Designing a minibinder for glutaredoxin arsenate reductase

The target is bacterial glutaredoxin arsenate reductase.

Target sequence: MEKIYNVLVLCTGNSARSILGEVLFNHLGNGKFRAFSAGSNPTGKVNPMAIELLSEMGFSVSGLRSKSWDEFSQPDAPEFDFVFTVCDNAAGEVCPVWPGHPVTAHWGIPDPAHVEPEEARRDAFRKAYSQLARRIQLFMALPIEKIDKLTLKHQLSEIGRIED

Starting binder sequence: DEDLRELYSLVKELKENPDPEIYKRVVEIAKALGFDGMADMIKAFPKGDDDDDDDDGRFFFDMNIEELIFLAKLLRSAQ

Structure prediction before any mutation:
Amino acid sequence: MEKIYNVLVLCTGNSARSILGEVLFNHLGNGKFRAFSAGSNPTGKVNPMAIELLSEMGFSVSGLRSKSWDEFSQPDAPEFDFVFTVCDNAAGEVCPVWPGHPVTAHWGIPDPAHVEPEEARRDAFRKAYSQLARRIQLFMALPIEKIDKLTLKHQLSEIGRIED
Amino acid sequence: DEDLRELYSLVKELKENPDPEIYKRVVEIAKALGFDGMADMIKAFPKGDDDDDDDDGRFFFDMNIEELIFLAKLLRSAQ
Repeated sequence: MEKIYNVLVLCTGNSARSILGEVLFNHLGNGKFRAFSAGSNPTGKVNPMAIELLSEMGFSVSGLRSKSWDEFSQPDAPEFDFVFTVCDNAAGEVCPVWPGHPVTAHWGIPDPAHVEPEEARRDAFRKAYSQLARRIQLFMALPIEKIDKLTLKHQLSEIGRIED
Repeated sequence: DEDLRELYSLVKELKENPDPEIYKRVVEIAKALGFDGMADMIKAFPKGDDDDDDDDGRFFFDMNIEELIFLAKLLRSAQ
């Protein structure tokens, strides 16, 4: 039976980039991945433009929450195989020790949430979505079960350096 | 090592010469190496072509040959 990998996507607020990442990982993982998201300082509310974009793309948005990474430090939390940081603040913060000793990678992307004016902000959300989708798709093409963790960490770092 | 080099070379060739036989050979080598995700990606490449942007826009991820070259290079360097 094939392993299902647990993925955690982190951002400071867990309202925009990490929400998009969670949804995209669950979809593109095609049953092979189970993705979650969290924030170091959650806003408590998913950004309306993230909801708007995901709805337009046909995704269910029920159940999406802005939540603290403390939920995933509990004894009954999933053991993560992979942890991705998608904003610079999360990369610089002291993270909890995650159960499962995951492979970690920094996939920082520009913050779409504060771009002005509103139409430019929508474009920034579409760009963030596309950048995440591209990186996730490349990750899904790797034979991760055949690659040692140090090599995989390097390869994921290389994927994170891709620019649109 | 030799199979990875052949894979990378053939993928680069596809950029200039999108020959169906080269695509088949790339898929064969990828599967033989256990790179099923890469093989599946190639199968999803647009055959026809001139897809309307409306149909393509569902998820904003139209993979192309440059991503395939990137993957082949990445896998080759892991030796």

All structures and effects on binding here are computed estimates, and none has been tested by experiment.

Problem: What does Met38→Trp/Leu74→Asn, in binder helices 3 and 4, do to the starting design?

Solution: The pair is predicted to be damaging. Met38 shares a backbone hydrogen bond with target Ala141, while Leu74 lies against target Gln155, Glu158 and Ile159. The variant has no reliable pose, but polar asparagine may cover Ile159 poorly, or tryptophan may crowd its neighbors.

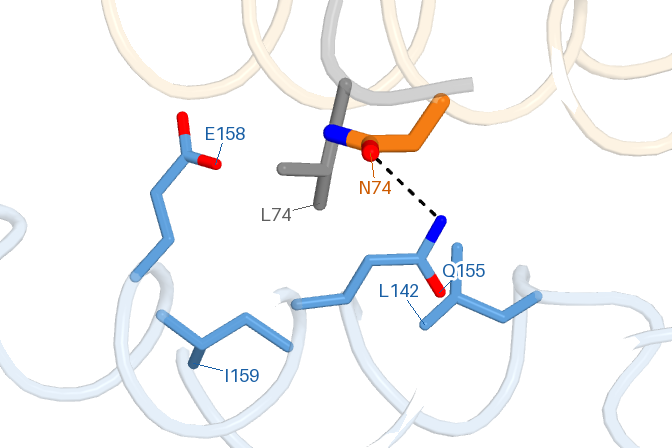
Binder Leu74→Asn near target Gln155, Glu158 and Ile159, with the old side chain gray, the new one orange and target residues blue. Throughout, dashed lines are the polar contacts of just the one model drawn; the description keeps to bonds found in a majority of the models.

Problem: How does Phe70→His/Leu74→Val/Leu75→Phe, all in helix 4, fare?

Solution: It ranks far lower. The original trio covers a largely hydrophobic target patch including Leu142, Pro143, Ile159 and Ile162. The variant cannot be placed with confidence, perhaps because changing polarity and shape together spoils that fit.

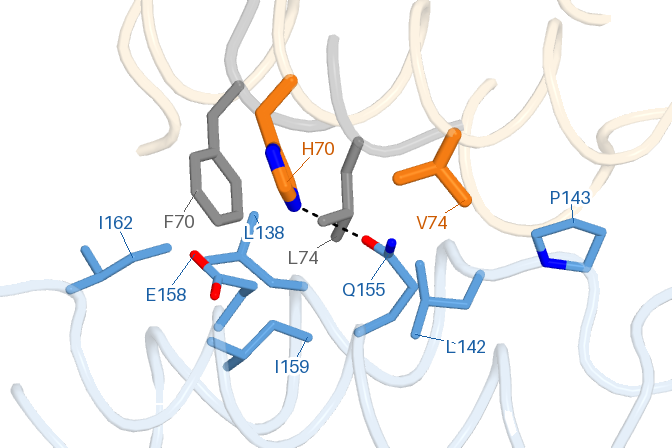
Leu74→Val and Phe70→His near target Gln155, Ile159 and Ile162.

Problem: What follows from Leu33→Phe/Met63→Gln/Leu74→Met, in helices 2 and 4?

Solution: The modelled interface deteriorates. Leu33 makes a backbone hydrogen bond to target Lys146, Met63 touches target Leu138, and Leu74 meets target Ile159. Glutamine is a less natural partner for leucine, but with the new pose uncertain, no single swap can be blamed.

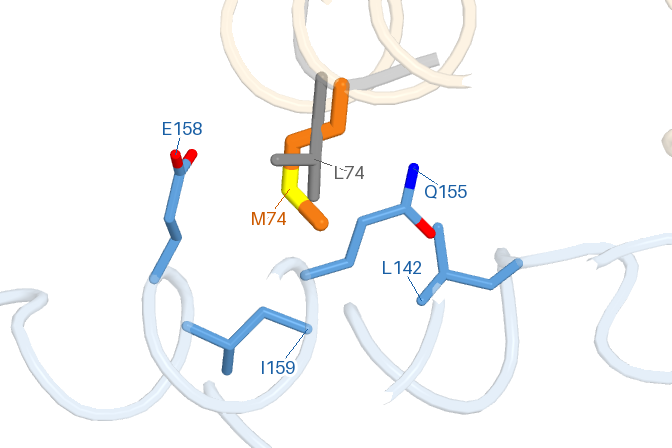
Leu74→Met near target Leu142, Gln155 and Ile159.

Problem: What about Phe60→Leu/Phe70→Gln, in the long loop and helix 4?

Solution: These swaps are expected to hurt. Phe60 only grazes target Tyr129, whereas Phe70 rests on target Glu158, Ile159 and Ile162. No dependable pose emerges, though losing the ring over two isoleucines seems the likelier cost.

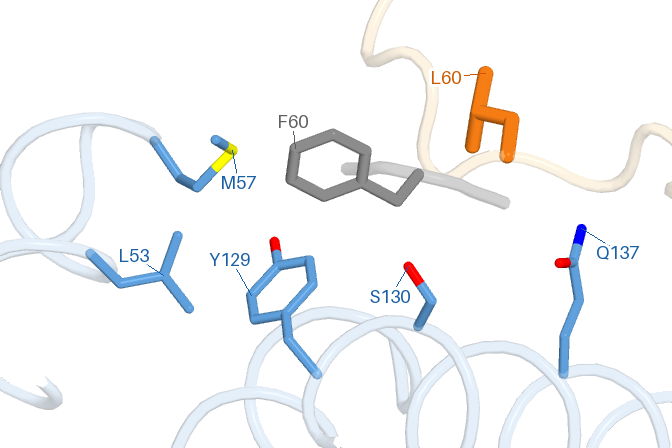
Phe60→Leu, laid onto the earlier pose, near target Tyr129 and Ser130.

Problem: How does Phe60→Tyr/Phe61→Asp/Glu67→Asp, in the same loop and helix, compare?

Solution: It is predicted to be advantageous and becomes the best design so far. Tyr60 settles against target Leu28, Tyr129, Ala133 and Gln137, taking over the Tyr129 and Ala133 contacts of Phe61, while Asp61 just brushes Gln137. The shorter Asp67 keeps the salt bridge to target Arg134 and the contact with Leu138. One well-seated ring may be enough here.

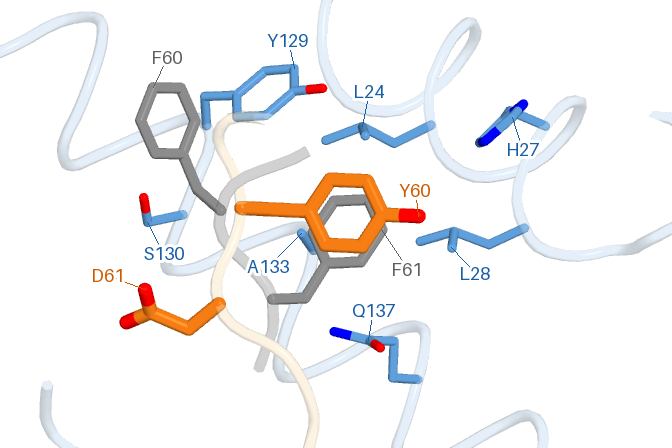
Phe60→Tyr and Phe61→Asp near target Leu28, Tyr129, Ala133 and Gln137.

Problem: Building on that, what does Glu6→Arg/Met63→Arg do in helices 1 and 4?

Solution: The modelled interface improves, and both swaps are kept. Position 6 stays out of steady contact. Position 63 trades packing on target Gln137 and Leu138 for a hydrogen bond to Ser130 and a salt bridge to Asp164, which may outweigh lying against the like-charged Arg134. Binder Met41 also gains target Leu138 and Ala141, while Leu71 loses its Leu138 contact.

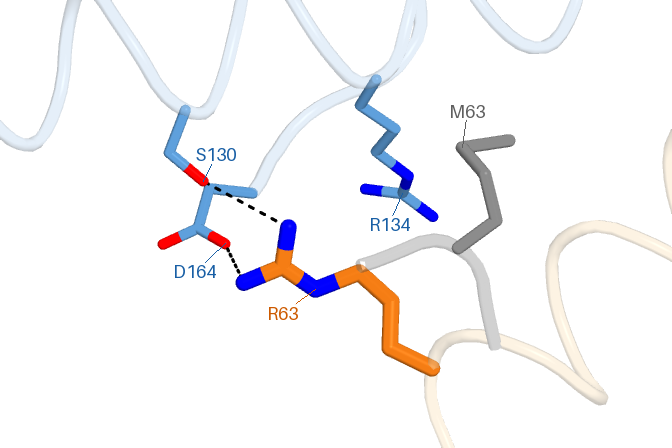
Met63→Arg, with the old binder laid onto the new pose, near target Ser130, Arg134 and Asp164.

Problem: What is the effect of Met41→Tyr/Phe70→Met/Leu75→Gln, in helices 3 and 4?

Solution: The predicted damage is large. Met41 and Phe70 both touch target Leu138, and Leu75 sits on target Pro143. The variant finds no convincing pose. A bulkier residue at 41, a lost ring at 70 and a polar group at 75 could each disturb this nonpolar face.

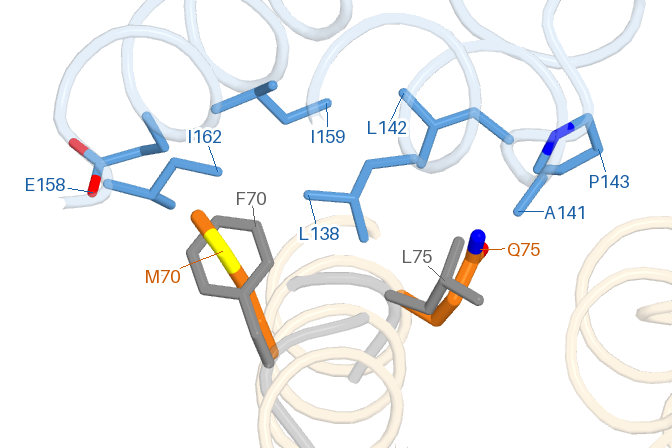
Phe70→Met and Leu75→Gln near target Leu138, Pro143 and Ile159.

Problem: What if the swaps are Glu28→Ala/Leu75→Gln, in helices 2 and 4?

Solution: The design ranks lower. Position 28 has no lasting target contact either way, and Gln75 still rests on target Pro143. Binder Leu71 replaces Met41 against target Leu138. These modest shifts do not clearly explain the drop.

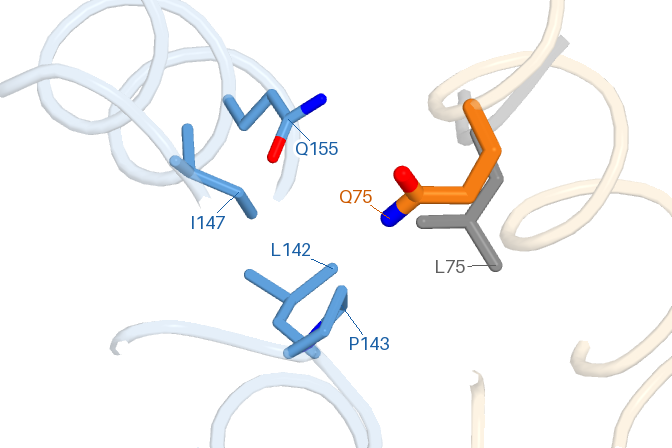
Leu75→Gln near target Leu142, Pro143 and Gln155.

Problem: How does Asp1→Ser/Tyr23→Leu/Ser77→Ala, at the N-terminus and in helices 2 and 4, perform?

Solution: It is expected to help and is carried forward. None of these positions steadily touches the target, and Met41 loses target Leu138, so the contacts leave the gain unexplained. Leucine and alanine favor helices, which might steady the binder.

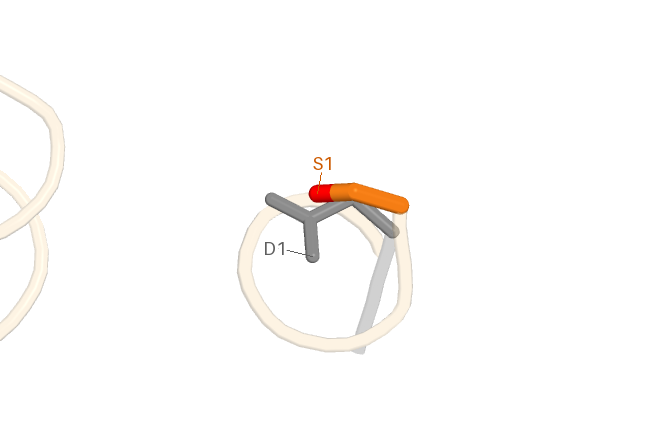
Asp1→Ser, with no target residue close enough to draw.

Problem: What comes of Ile29→Val/Asp51→Ala/Leu75→Gln, in helix 2, the long loop and helix 4?

Solution: The set is predicted to be tolerated, with no clear gain, and is not kept. Positions 29 and 51 form no steady contacts. Gln75 stays on target Pro143 and adds a hydrogen bond to target Gln155, so this site can apparently accept a polar side chain in some settings.

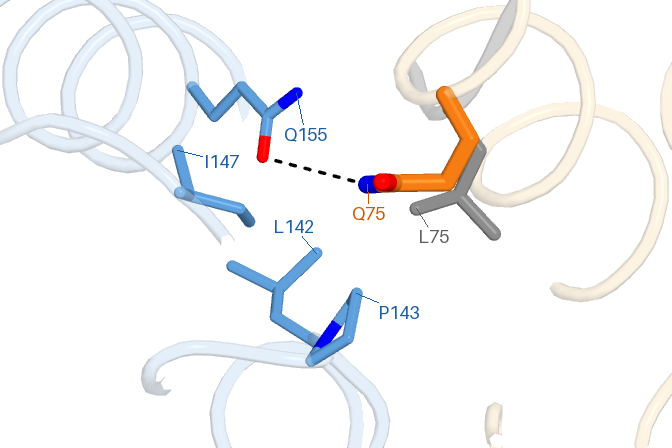
Leu75→Gln near target Pro143, Ile147 and Gln155.

Problem: Where does Phe70→Arg/Leu71→Met/Leu74→Gln, all in helix 4, land?

Solution: It ranks far below the best design so far. The original residues cover target Leu138, Ala141, Leu142, Ile159 and Ile162. The new pose is unresolved, but burying a charge and an amide against these nonpolar groups would probably be costly.

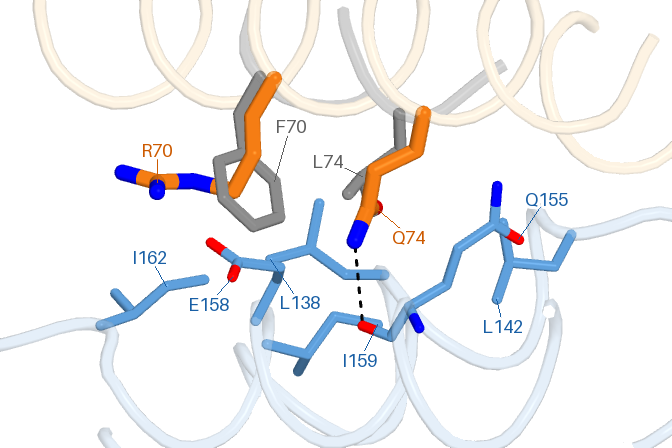
Leu74→Gln and Phe70→Arg near target Leu138, Ile159 and Ile162.

Problem: What does Lys15→Gly/Pro20→Asp, in helices 1 and 2, change?

Solution: The ranking is about the same, so the pair is left behind. Neither position holds a target contact before or after. Binder Glu66 gains a salt bridge to target Arg134, without an evident net benefit.

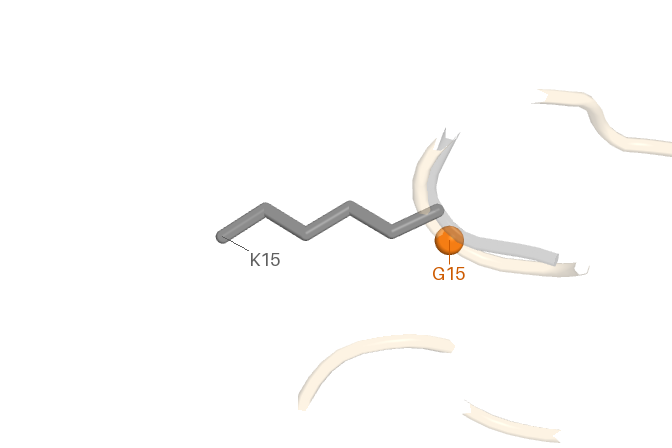
Lys15→Gly, with no target residue within drawing range.

Problem: How does Asp67→Ser/Phe70→Val/Leu74→Phe, along helix 4, turn out?

Solution: The modelled interface deteriorates. Ser67 offers target Arg134 a hydrogen bond in place of a salt bridge, and small Val70 only skims target Ile162. Phe74 keeps the leucine's contacts and adds target Leu142, but backbone hydrogen bonds from binder Gly34 to Lys146 and Met38 to Ala141 disappear. The extra bulk at 74 apparently cannot offset these losses.

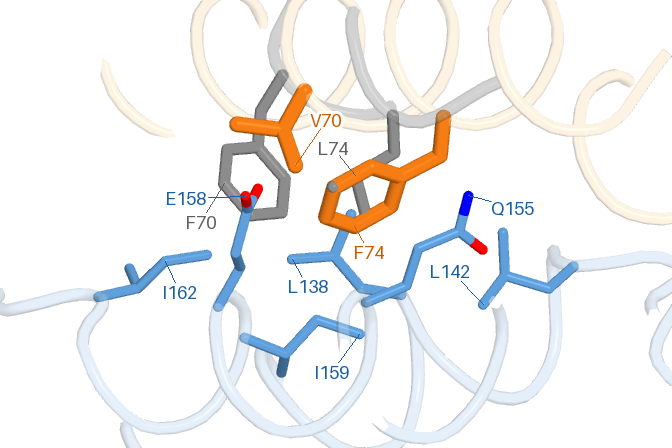
Leu74→Phe and Phe70→Val near target Leu142, Ile159 and Ile162.

Problem: What happens with Gly37→Tyr/Arg63→Trp/Asp67→Trp, in helices 3 and 4?

Solution: This is expected to hurt badly. Gly37 lightly touches target Met140 and Ala141, while Arg63 and Asp67 pair with target Asp164 and Arg134. No trustworthy pose results. The rings cannot form those salt bridges and may also crowd the interface.

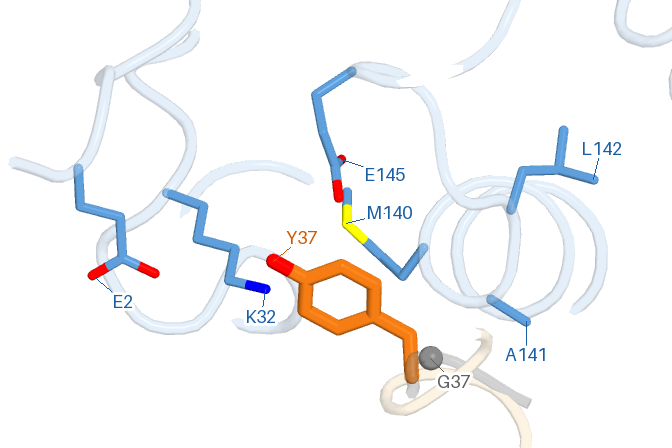
Gly37→Tyr, laid onto the earlier pose, near target Met140 and Ala141.

Problem: And Gly37→Val/Met41→Asp/Arg63→Lys, in the same helices?

Solution: It ranks much lower, and its placement is uncertain. Lysine preserves the charge that pairs with target Asp164. Suspicion therefore falls more on valine adding bulk near target Met140, or on aspartate replacing the methionine against target Ala141, though neither is tested alone.

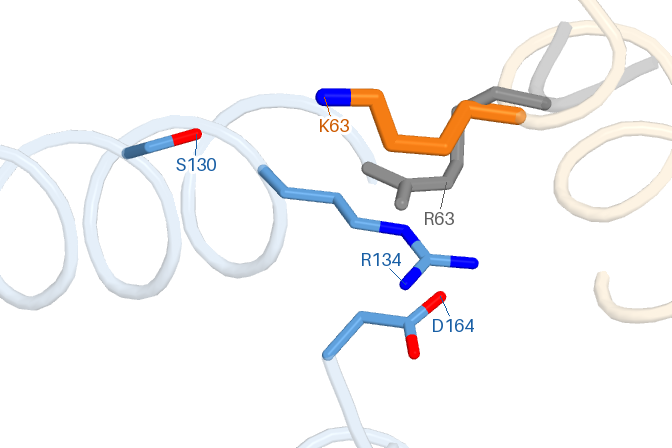
Arg63→Lys near target Ser130, Arg134 and Asp164.

Problem: What does Phe35→Trp/Lys73→Glu, in the loop before helix 3 and in helix 4, bring?

Solution: The pair is predicted to be advantageous and is kept. Trp35 lies on target Pro143 as Phe35 did, and its broader ring may cover the proline better. Position 73 remains without steady contact, while binder Leu75 gains target Leu142. The credit cannot be divided between the swaps.

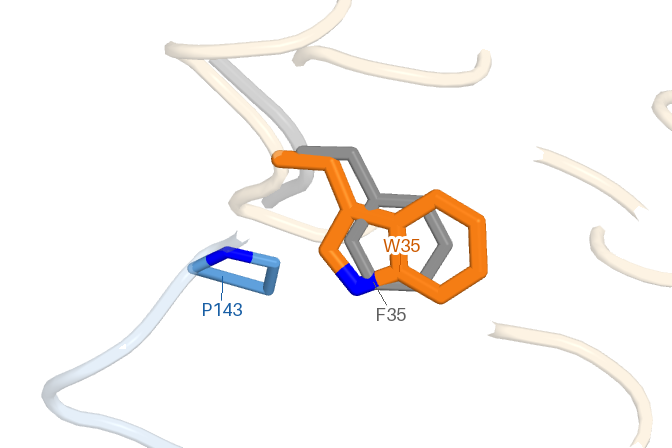
Phe35→Trp beside target Pro143.

That step gives the best design overall, which ranks far above the start and has a confidently modelled interface. It carries Asp1→Ser/Glu6→Arg/Tyr23→Leu/Phe35→Trp/Phe60→Tyr/Phe61→Asp/Met63→Arg/Glu67→Asp/Lys73→Glu/Ser77→Ala.

Final binder sequence: SEDLRRLYSLVKELKENPDPEILKRVVEIAKALGWDGMADMIKAFPKGDDDDDDDDGRFYDDRNIEDLIFLAELLRAAQ

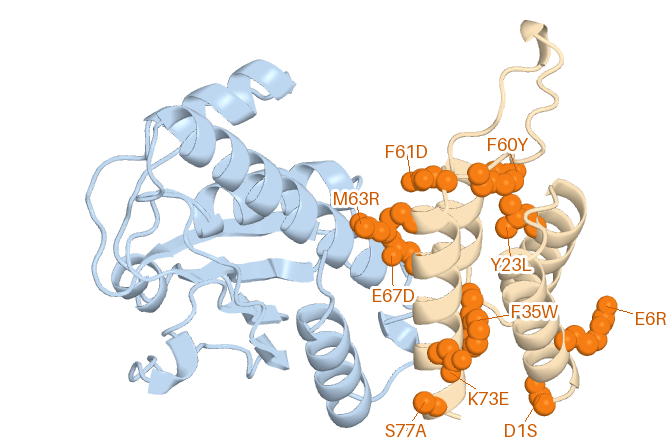
The whole final complex, with the target pale blue, the binder pale orange and side chains that differ from the start as orange spheres.

For this target, the predictions favor a hydrophobic face on binder helix 4. Phe70 covers target Leu138, Ile159 and Ile162, Leu71 meets Ala141 and Leu142, Leu74 lies along Gln155, Glu158 and Ile159, and Leu75 reaches Leu142 and Pro143. Every variant replacing Phe70 or Leu74 ranks lower, though always with other swaps present. Position 75 seems more forgiving.

Around that face, the models favor an aromatic residue at 35 over target Pro143, nonpolar Met41 against Ala141, and backbone hydrogen bonds from Gly34 to Lys146 and Met38 to Ala141. They also favor an acid at 67 paired with target Arg134. Arg63 and Tyr60 arrive in improving steps, but Arg63's salt bridge and Tyr60's packing are not among the final model's main contacts. The predictions argue against polar or smaller residues at 70 and 74, bulk at 37, charge at 41, and large rings at 63 and 67.